# Reading the Surface of BetI Through a Small Helical Binder

The patch of target that this binder covers is mostly greasy and aromatic, with polar spots at its edges and one positive charge among its loops. It belongs to the HTH-type transcriptional regulator BetI from Eubacteriales, and the binder is a 69-residue helical minibinder. Structures and outcomes alike are computed, not measured: the effect of each sequence change is inferred from how a structure prediction model rates the interface.

Target sequence: MPKLVDHNNQKEIIAKAAWRVIQNDGIQNATVRKIAQEAGLSSGALRHYFNSQPQLLEFAMKMVVERVEQRFINLNMLTDTLTLAYAKEILLNLIPVDDERMLEMEVWLSLSVKSLNEPSLKKISNDTHDLIFKTIFNMLLQLNDAHLVKPNLNLELEAQYLHILIDGLSLQRINCPYKITIEQVNFIVEHHLSSLSFFSSNTIL

Starting binder sequence: MTIEELRELVEEKAAILERFYLRNPEFFEGPPKSESAHEGRLREIKRELYAEYAEVYKALAEALERAAA

Predicted starting complex, target first:
Amino acid sequence: MPKLVDHNNQKEIIAKAAWRVIQNDGIQNATVRKIAQEAGLSSGALRHYFNSQPQLLEFAMKMVVERVEQRFINLNMLTDTLTLAYAKEILLNLIPVDDERMLEMEVWLSLSVKSLNEPSLKKISNDTHDLIFKTIFNMLLQLNDAHLVKPNLNLELEAQYLHILIDGLSLQRINCPYKITIEQVNFIVEHHLSSLSFFSSNTIL
Amino acid sequence: MTIEELRELVEEKAAILERFYLRNPEFFEGPPKSESAHEGRLREIKRELYAEYAEVYKALAEALERAAA
């Protein structure tokens, strides 16, 4: 195996160790020492891959984004035609509905709060906000072109509403999983998509 | 037409379009594996039903906008 391929894989292993430290111990405990320990490395070995804790956290935050993006790419490869059911799958990709997405969202929220005082993380946070909005807007544009939603929708405003809904559901899934269950997430997303369409409120996707 | 009459017509056209989708569940459940002549005719019917719905929906939206001015 080429050493360059092993080098990139090690960065991902270290970043996932950072994720576990953030999830289990909180962002305030995500030090180079603790992350190295979690990864089974010395601090010196970790510094071979990342020069500083901010650089490591930046990579860890970007990796969350890349995993979400890869799931969208894989989802698009499974279908040639956008349907309301497929649109629901796109939206659920952005909400923590399984253990993997729960971990990703917990890490994302922790790093997003830290980003308020960290310019490099703030840029990632802003770029990710724009990417999610664009993903939702393009989904709505495709639904509109396929005649699956009401005519004359303000697609930009509807994308903003839907983006806010996704963020609210995600936050409540992390903070209140017993109150906002996966079943309720499915119902709320289906109900909202139906409200954009000509289907009656009694016709669930 | 009054706003109320336009609302009733929008509901009527929406119901027709909804019944079309329920009778042709491939538009809900995923892409067709191939496009037959039958599927081509169904897409044309869908386009026409949607156009009728969109026409009355736009008429209602315009009437509501005028009433709000």
């Amino acid at each position: 195996m080429p050493k360059l391929v092993d080098h990139n894989n090690q960065k991902e292993i270290i970043a996932k160790a950072a994720w576990r430290v953030i999830q289990n111990d909180g962002i305030q405990n995500a030090t180079v020492r603790k992350i190295a320990q979690e990864a089974g490395l010395s601090s010196g070995a970790l510094r071979h891959y990342f020069n500083s804790q901010p650089q490591l956290l930046e990579f860890a935050m970007k990796m969350v984004v890349e995993r979400v993006e890869q799931r969208f790419i894989n989802l698009n490869m499974l279908t040639d035609t956008l349907t309301l059911a497929y649109a629901k799958e796109i939206l659920l990709n952005l909400i923590p509905v399984d253990d993997e997405r729960m971990l990703e969202m917990e890490v994302w929220l922790s790093l997003s709060v830290k980003s308020l005082n960290e310019p490099s993380l703030k840029k990632i946070s802003n770029d990710t906000h724009d990417l999610i909005f664009k993903t939702i807007f393009n989904m709505l544009l495709q639904l509109n072109d396929a005649h699956l939603v009401k005519p004359n929708l303000n697609l930009e405003l509807e994308a903003q509403y839907l983006h806010i809904l996704i963020d609210g559901l995600s936050l409540q899934r992390i903070n209140c999983p017993y109150k906002i269950t996966i079943e309720q997430v499915n119902f709320i997303v289906e109900h909202h998509l139906s409200s954009l369409s000509f289907f009656s409120s009694n016709t669930i996707l | 037409m009054t706003i109320e009459e336009l609302r009733e017509l929008v509901e009527e056209k929406a119901a027709i379009l909804e019944r079309f989708y329920l009778r042709n569940p491939e538009f809900f459940e995923g892409p067709p594996k191939s496009e037959s002549a039958h599927e081509g005719r169904l897409r044309e019917i869908k386009r026409e039903l949607y156009a009728e719905y969109a026409e009355v929906y736009k008429a209602l939206a315009e009437a509501l906008e005028r009433a709000a001015a």

On the target, F198 and F199 form the aromatic heart of the patch, with H147, L148, K150 and P151 alongside and N152 and T203 offering polar contacts. In the starting model, binder helix 1 brings L17, E18 and Y21 to this surface, and helix 3 brings K46, Y50, Y53, A54, Y57 and K58. Each round tests a replacement in the working design, which changes only when a variant is predicted to do better.

1. Binder residue Y57, on helix 3, rests against target residues K150 and P151. The replacement is Y57R. I'd be very thankful if you could tell me whether this variant loses or gains affinity relative to the working design. It loses affinity, by a large predicted margin, and the working design stays as it is. The model finds no dependable placement for R57. A likely reason is that arginine brings a positive charge towards the target's own K150.

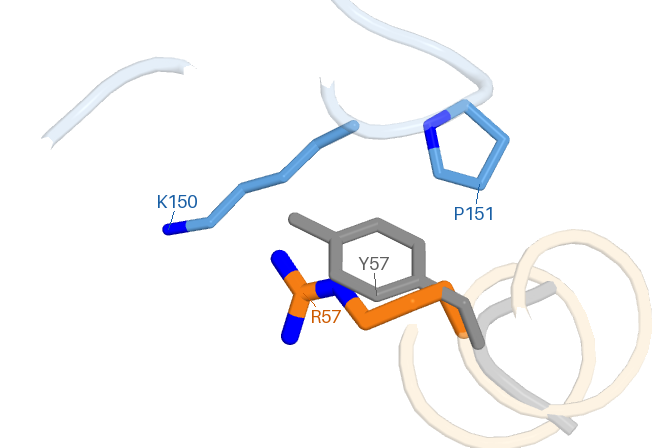
Close-up of Y57R laid onto the earlier design's pose, with the old side chain gray, the new one orange and target residues K150 and P151 blue. Dashes in these pictures mark polar contacts in a single prediction; the discussion ignores those that don't recur across predictions.

2. L17, on helix 1, lies against the target's F198. Would L17R be considered an affinity-maturing change? No, it is predicted to erode affinity, and severely; L17 stays. The contact with F198 is no longer modelled with any confidence. Arginine is long and charged where leucine is compact and greasy, which probably suits an aromatic neighbor poorly.

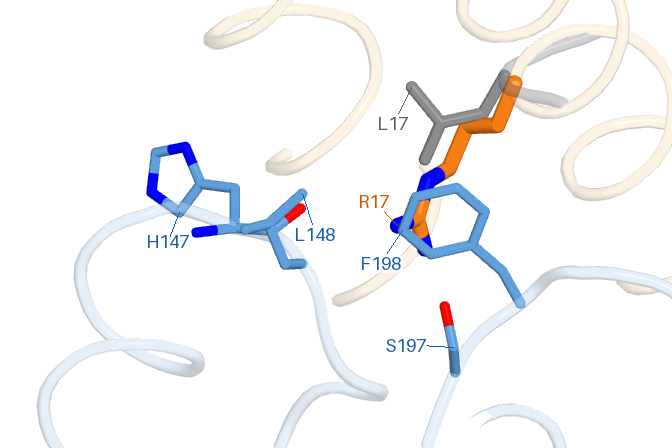
Close-up of L17R laid onto the earlier design's pose, with target residues H147, L148, S197 and F198.

3. E18, one position along, touches the target's F199 and hydrogen-bonds to T203. If E18Q were made, would you call the result a stronger or weaker binder? Weaker, and by a wide predicted margin, so E18 is kept. Q18 has no reliable pose. Glutamine nearly matches glutamate in size and is still polar, so the missing negative charge is the likeliest culprit.

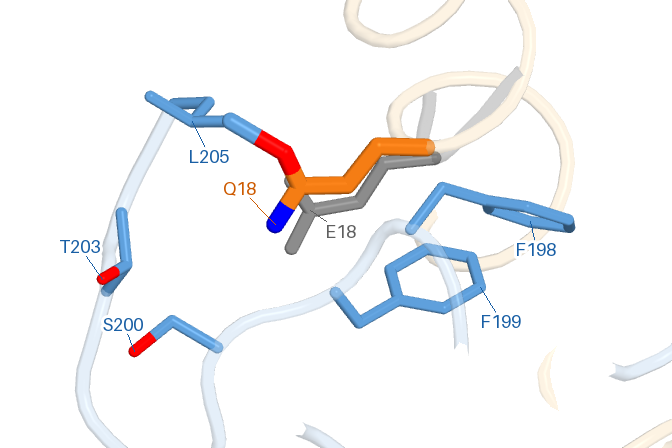
Close-up of E18Q, with target residues F198, F199, S200, T203 and L205.

4. The same glutamate, with the same contacts to F199 and T203, is now exchanged for a small polar residue: E18S. Does the variant lose affinity for the target? Yes, much affinity is predicted to be lost, and the working design is unchanged. S18 cannot be placed with confidence either. Serine lacks both the charge and the length of glutamate, and either lack could matter.

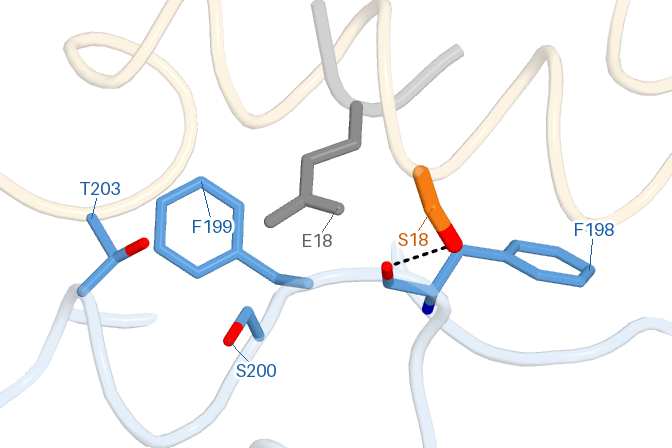
Close-up of E18S, with target residues F198, F199, S200 and T203.

5. K46, on helix 3, hydrogen-bonds to the backbone of the target's A146. Is K46F expected to be affinity-enhancing or affinity-reducing? Expected to be enhancing, by a plain step, so F46 enters the working design. The bond to A146 goes, but F46 now packs against H147 and F198. Elsewhere, A14 gains F198 and F28 gains L148, while Y50 lets go of F198. An aromatic ring probably suits this aromatic corner better than a charged chain does.

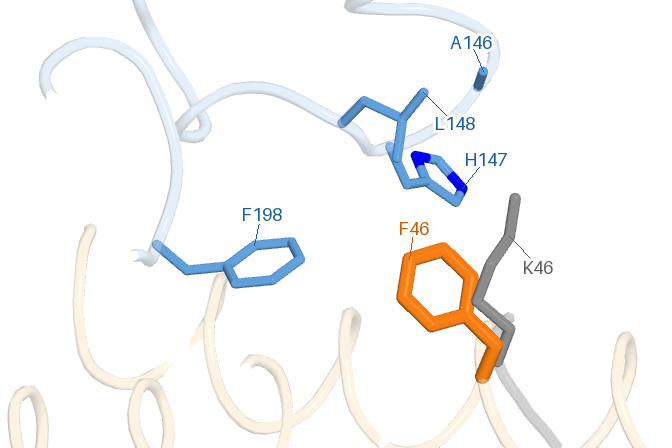
Close-up of K46F, with target residues A146, H147, L148 and F198.

6. In the updated working design, Y21 on helix 1 touches four target residues: L84, L148, F198 and F199. Is Y21Q something I'd regret ordering, binding-wise? Probably; binding is predicted to get much worse, and Y21 remains. The model gives Q21 no trustworthy position. Glutamine has no ring and is less greasy, a poor match for four hydrophobic neighbors.

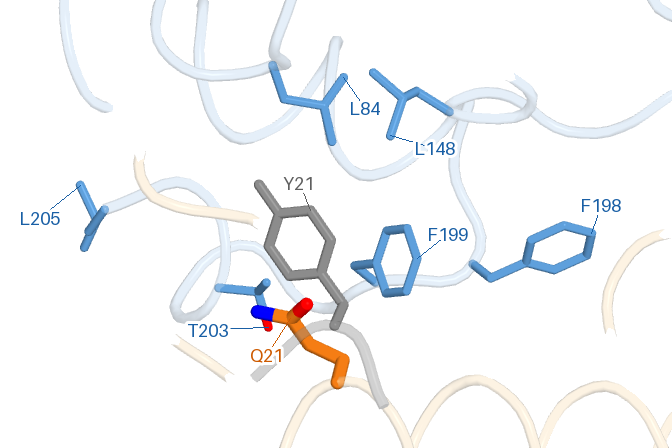
Close-up of Y21Q, with target residues L84, L148, F198, F199, T203 and L205.

7. Back at E18, which now packs against F199 and T203 and keeps its hydrogen bond to T203, the replacement is E18P. Does this variant lose or gain affinity relative to the working design? It loses affinity, again by a large predicted margin, and is set aside. P18 has no settled pose. Proline takes away the acid and also tends to disrupt a helix, so two faults may be at work.

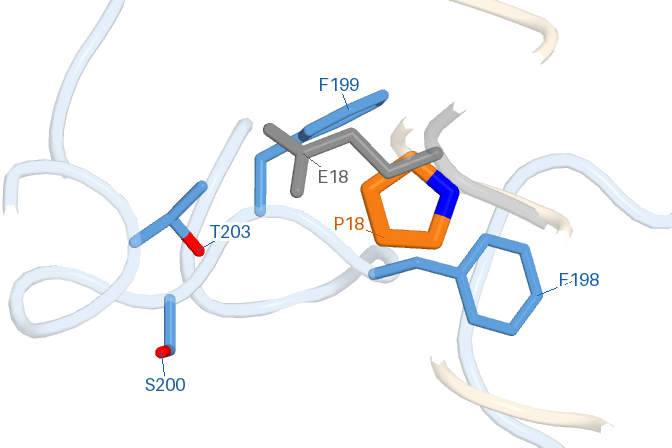
Close-up of E18P, with target residues F198, F199, S200 and T203.

8. Y57R returns, this time in a design that carries F46. Y57 still lies against K150 and P151. Would the replacement be considered affinity-maturing here? No, it is predicted to erode affinity, plainly though less drastically than before, and Y57 stays. R57 now has a visible pose and even keeps both neighbors, but its charge sits close to the like charge of K150, and K58 loses its contact with N152. Repulsion is the probable cost.

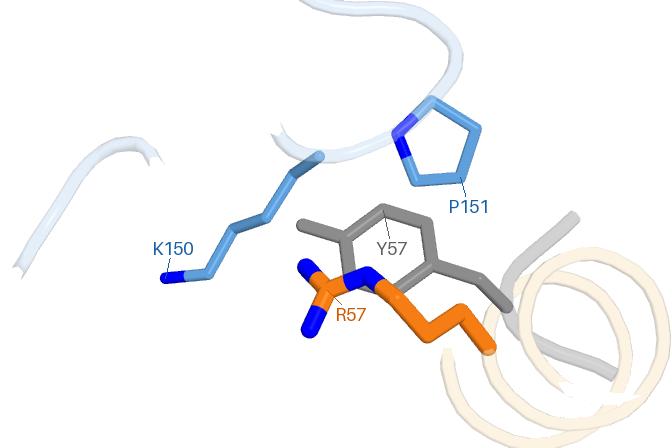
Close-up of Y57R, with target residues K150 and P151.

9. K33 sits in a loop and has no steady contact with the target. If K33D were made, would you call the result a stronger or weaker binder? Stronger, by a plain predicted step, so D33 joins the working design. Yet D33 has no steady target contact either, and no other contact changes. The contacts simply do not explain this gain.

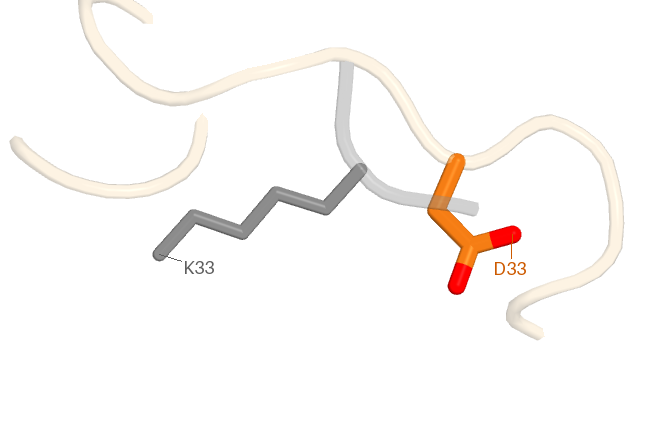
Close-up of K33D, where no target residue is close enough to be drawn.

10. Y21, still set among L84, L148, F198 and F199, is replaced by a charged residue: Y21R. Does the variant lose affinity for the target? Yes, a great deal is predicted to be lost, and Y21 is retained. R21 holds on to F199 alone. F28, P32 and Y50 pick up contacts with F199, T81 and F198, but A14 loses F198 and E18 loses its packing on T203. Swapping a ring for a charge in greasy surroundings is the likely fault.

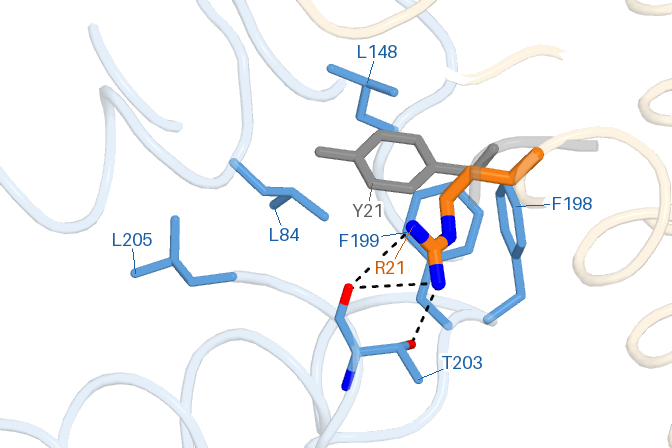
Close-up of Y21R, with target residues L84, L148, F198, F199, T203 and L205.

11. Y57, against K150 and P151, is now cut down to a small side chain: Y57S. Is this expected to be affinity-enhancing or affinity-reducing? Expected to be reducing, and strongly, so the working design holds. S57 only grazes P151. Y50 reaches P151 and Y53 reaches K150, but K58 loses N152. Serine is probably too small to fill the tyrosine's place.

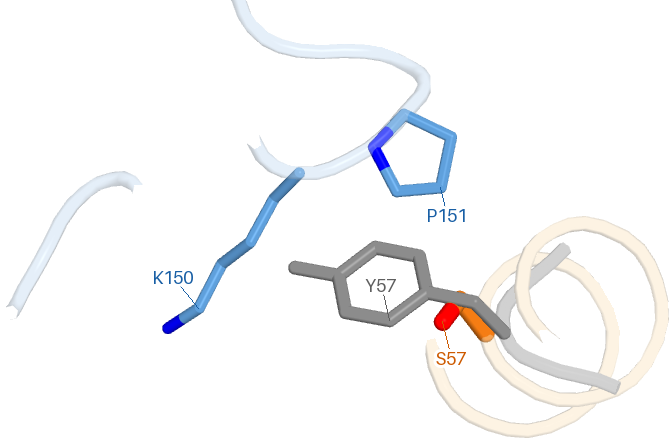
Close-up of Y57S, with target residues K150 and P151.

12. What if the side chain at 57 is greasy but not aromatic? Y57 still contacts K150 and P151, and the replacement is Y57I. Is it something I'd regret ordering, binding-wise? Probably; binding is predicted to get far worse, and Y57 stays. I57 has no dependable pose. Since isoleucine is hydrophobic, greasiness alone does not seem to be enough; the lost aromatic ring is a plausible reason.

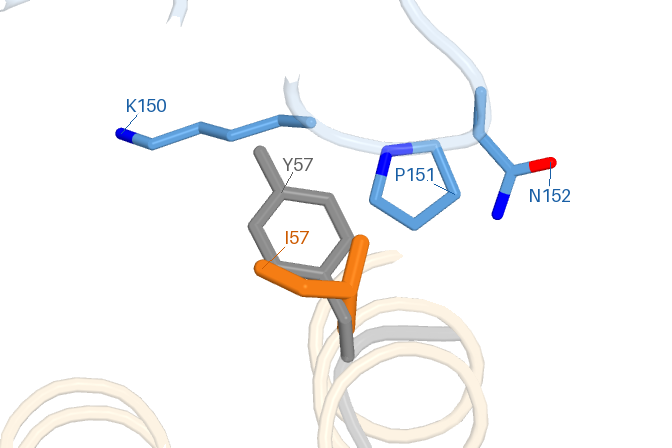
Close-up of Y57I, with target residues K150, P151 and N152.

13. E18, with its packing on F199 and T203 and its bond to T203, meets the smallest residue of all: E18G. Does the variant lose or gain affinity relative to the working design? It loses affinity, a plain predicted drop, and E18 is kept. G18 makes only slight contact with F198 and F199, and T203 is left without its partner. Y50 gains F198. Glycine has no side chain with which to replace the acid.

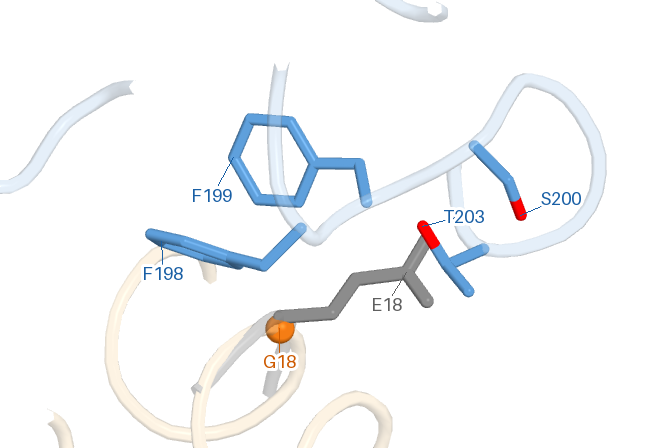
Close-up of E18G, with target residues F198, F199, S200 and T203.

14. Y50, on helix 3, packs against the target's H147 and hydrogen-bonds to the backbone of V149. Would Y50R be considered an affinity-maturing change? No, it is predicted to erode affinity heavily, and Y50 stays. R50 cannot be placed reliably. The loss of an aromatic ring beside H147 is a reasonable suspect.

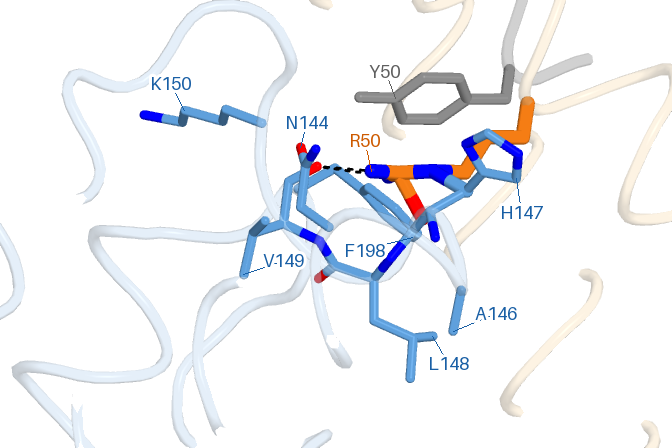
Close-up of Y50R, with target residues N144, A146, H147, L148, V149, K150 and F198.

15. K58, near the end of the interface on helix 3, packs against the target's N152. If K58T were made, would the result be a stronger or weaker binder? Stronger, by a plain predicted step, so T58 is carried forward. T58 now hydrogen-bonds to N152, and P32 gains contact with T81. A short, uncharged polar side chain may simply pair better with asparagine.

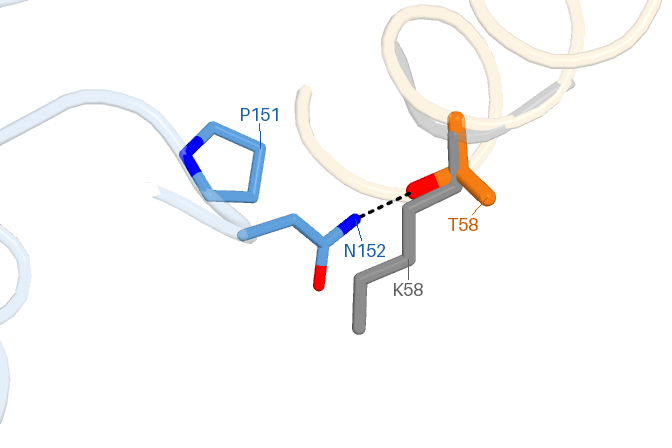
Close-up of K58T, with target residues P151 and N152.

16. G40, on helix 3, has no steady contact with the target. Does the G40V variant lose affinity? Yes, affinity is predicted to be lost, plainly, and G40 remains. V40 touches nothing on the target either, but Y21 lets go of L84 and E29 loses its hydrogen bond to T83. The added bulk may shift the binder slightly, though this is only an inference.

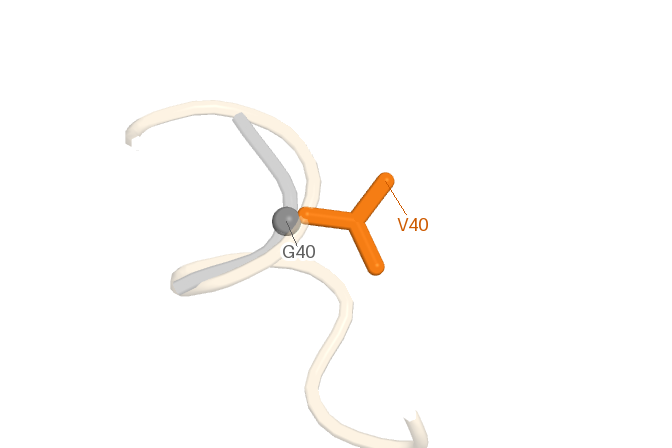
Close-up of G40V, where no target residue is close enough to be drawn.

The best design overall is therefore the starting binder with K46F + K33D + K58T, and it is predicted to be far better than the start. Whether it binds in reality is unknown.

Final binder sequence: MTIEELRELVEEKAAILERFYLRNPEFFEGPPDSESAHEGRLREIFRELYAEYAEVYTALAEALERAAA

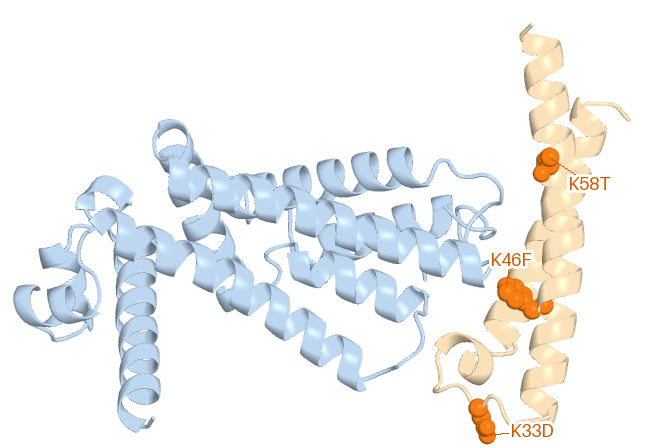
The whole final complex, with the target pale blue, the binder pale orange and the side chains that differ from the start shown as orange spheres.

What does this target want from a binder? The predictions favor aromatic and greasy side chains over its F198 and F199 region: leucine at 17, tyrosine at 21 and phenylalanine at 46. Position 21 tolerates neither glutamine nor arginine, while 17 has been tested only with arginine. Tyrosine is favored at 50, against arginine alone, and at 57, where a charged, a small and a greasy replacement all fall short.

Position 18 calls for glutamate, facing T203: glutamine, serine, proline and glycine all do worse, and the glutamine result points to the charge itself. At 58, beside N152, threonine is preferred to lysine. Two positions away from the contacts also count: aspartate is favored over lysine at 33, for reasons the model does not show, and glycine over valine at 40. Above all, the predictions advise against putting arginine among the hydrophobic contacts or near K150, and against giving up the acid at 18.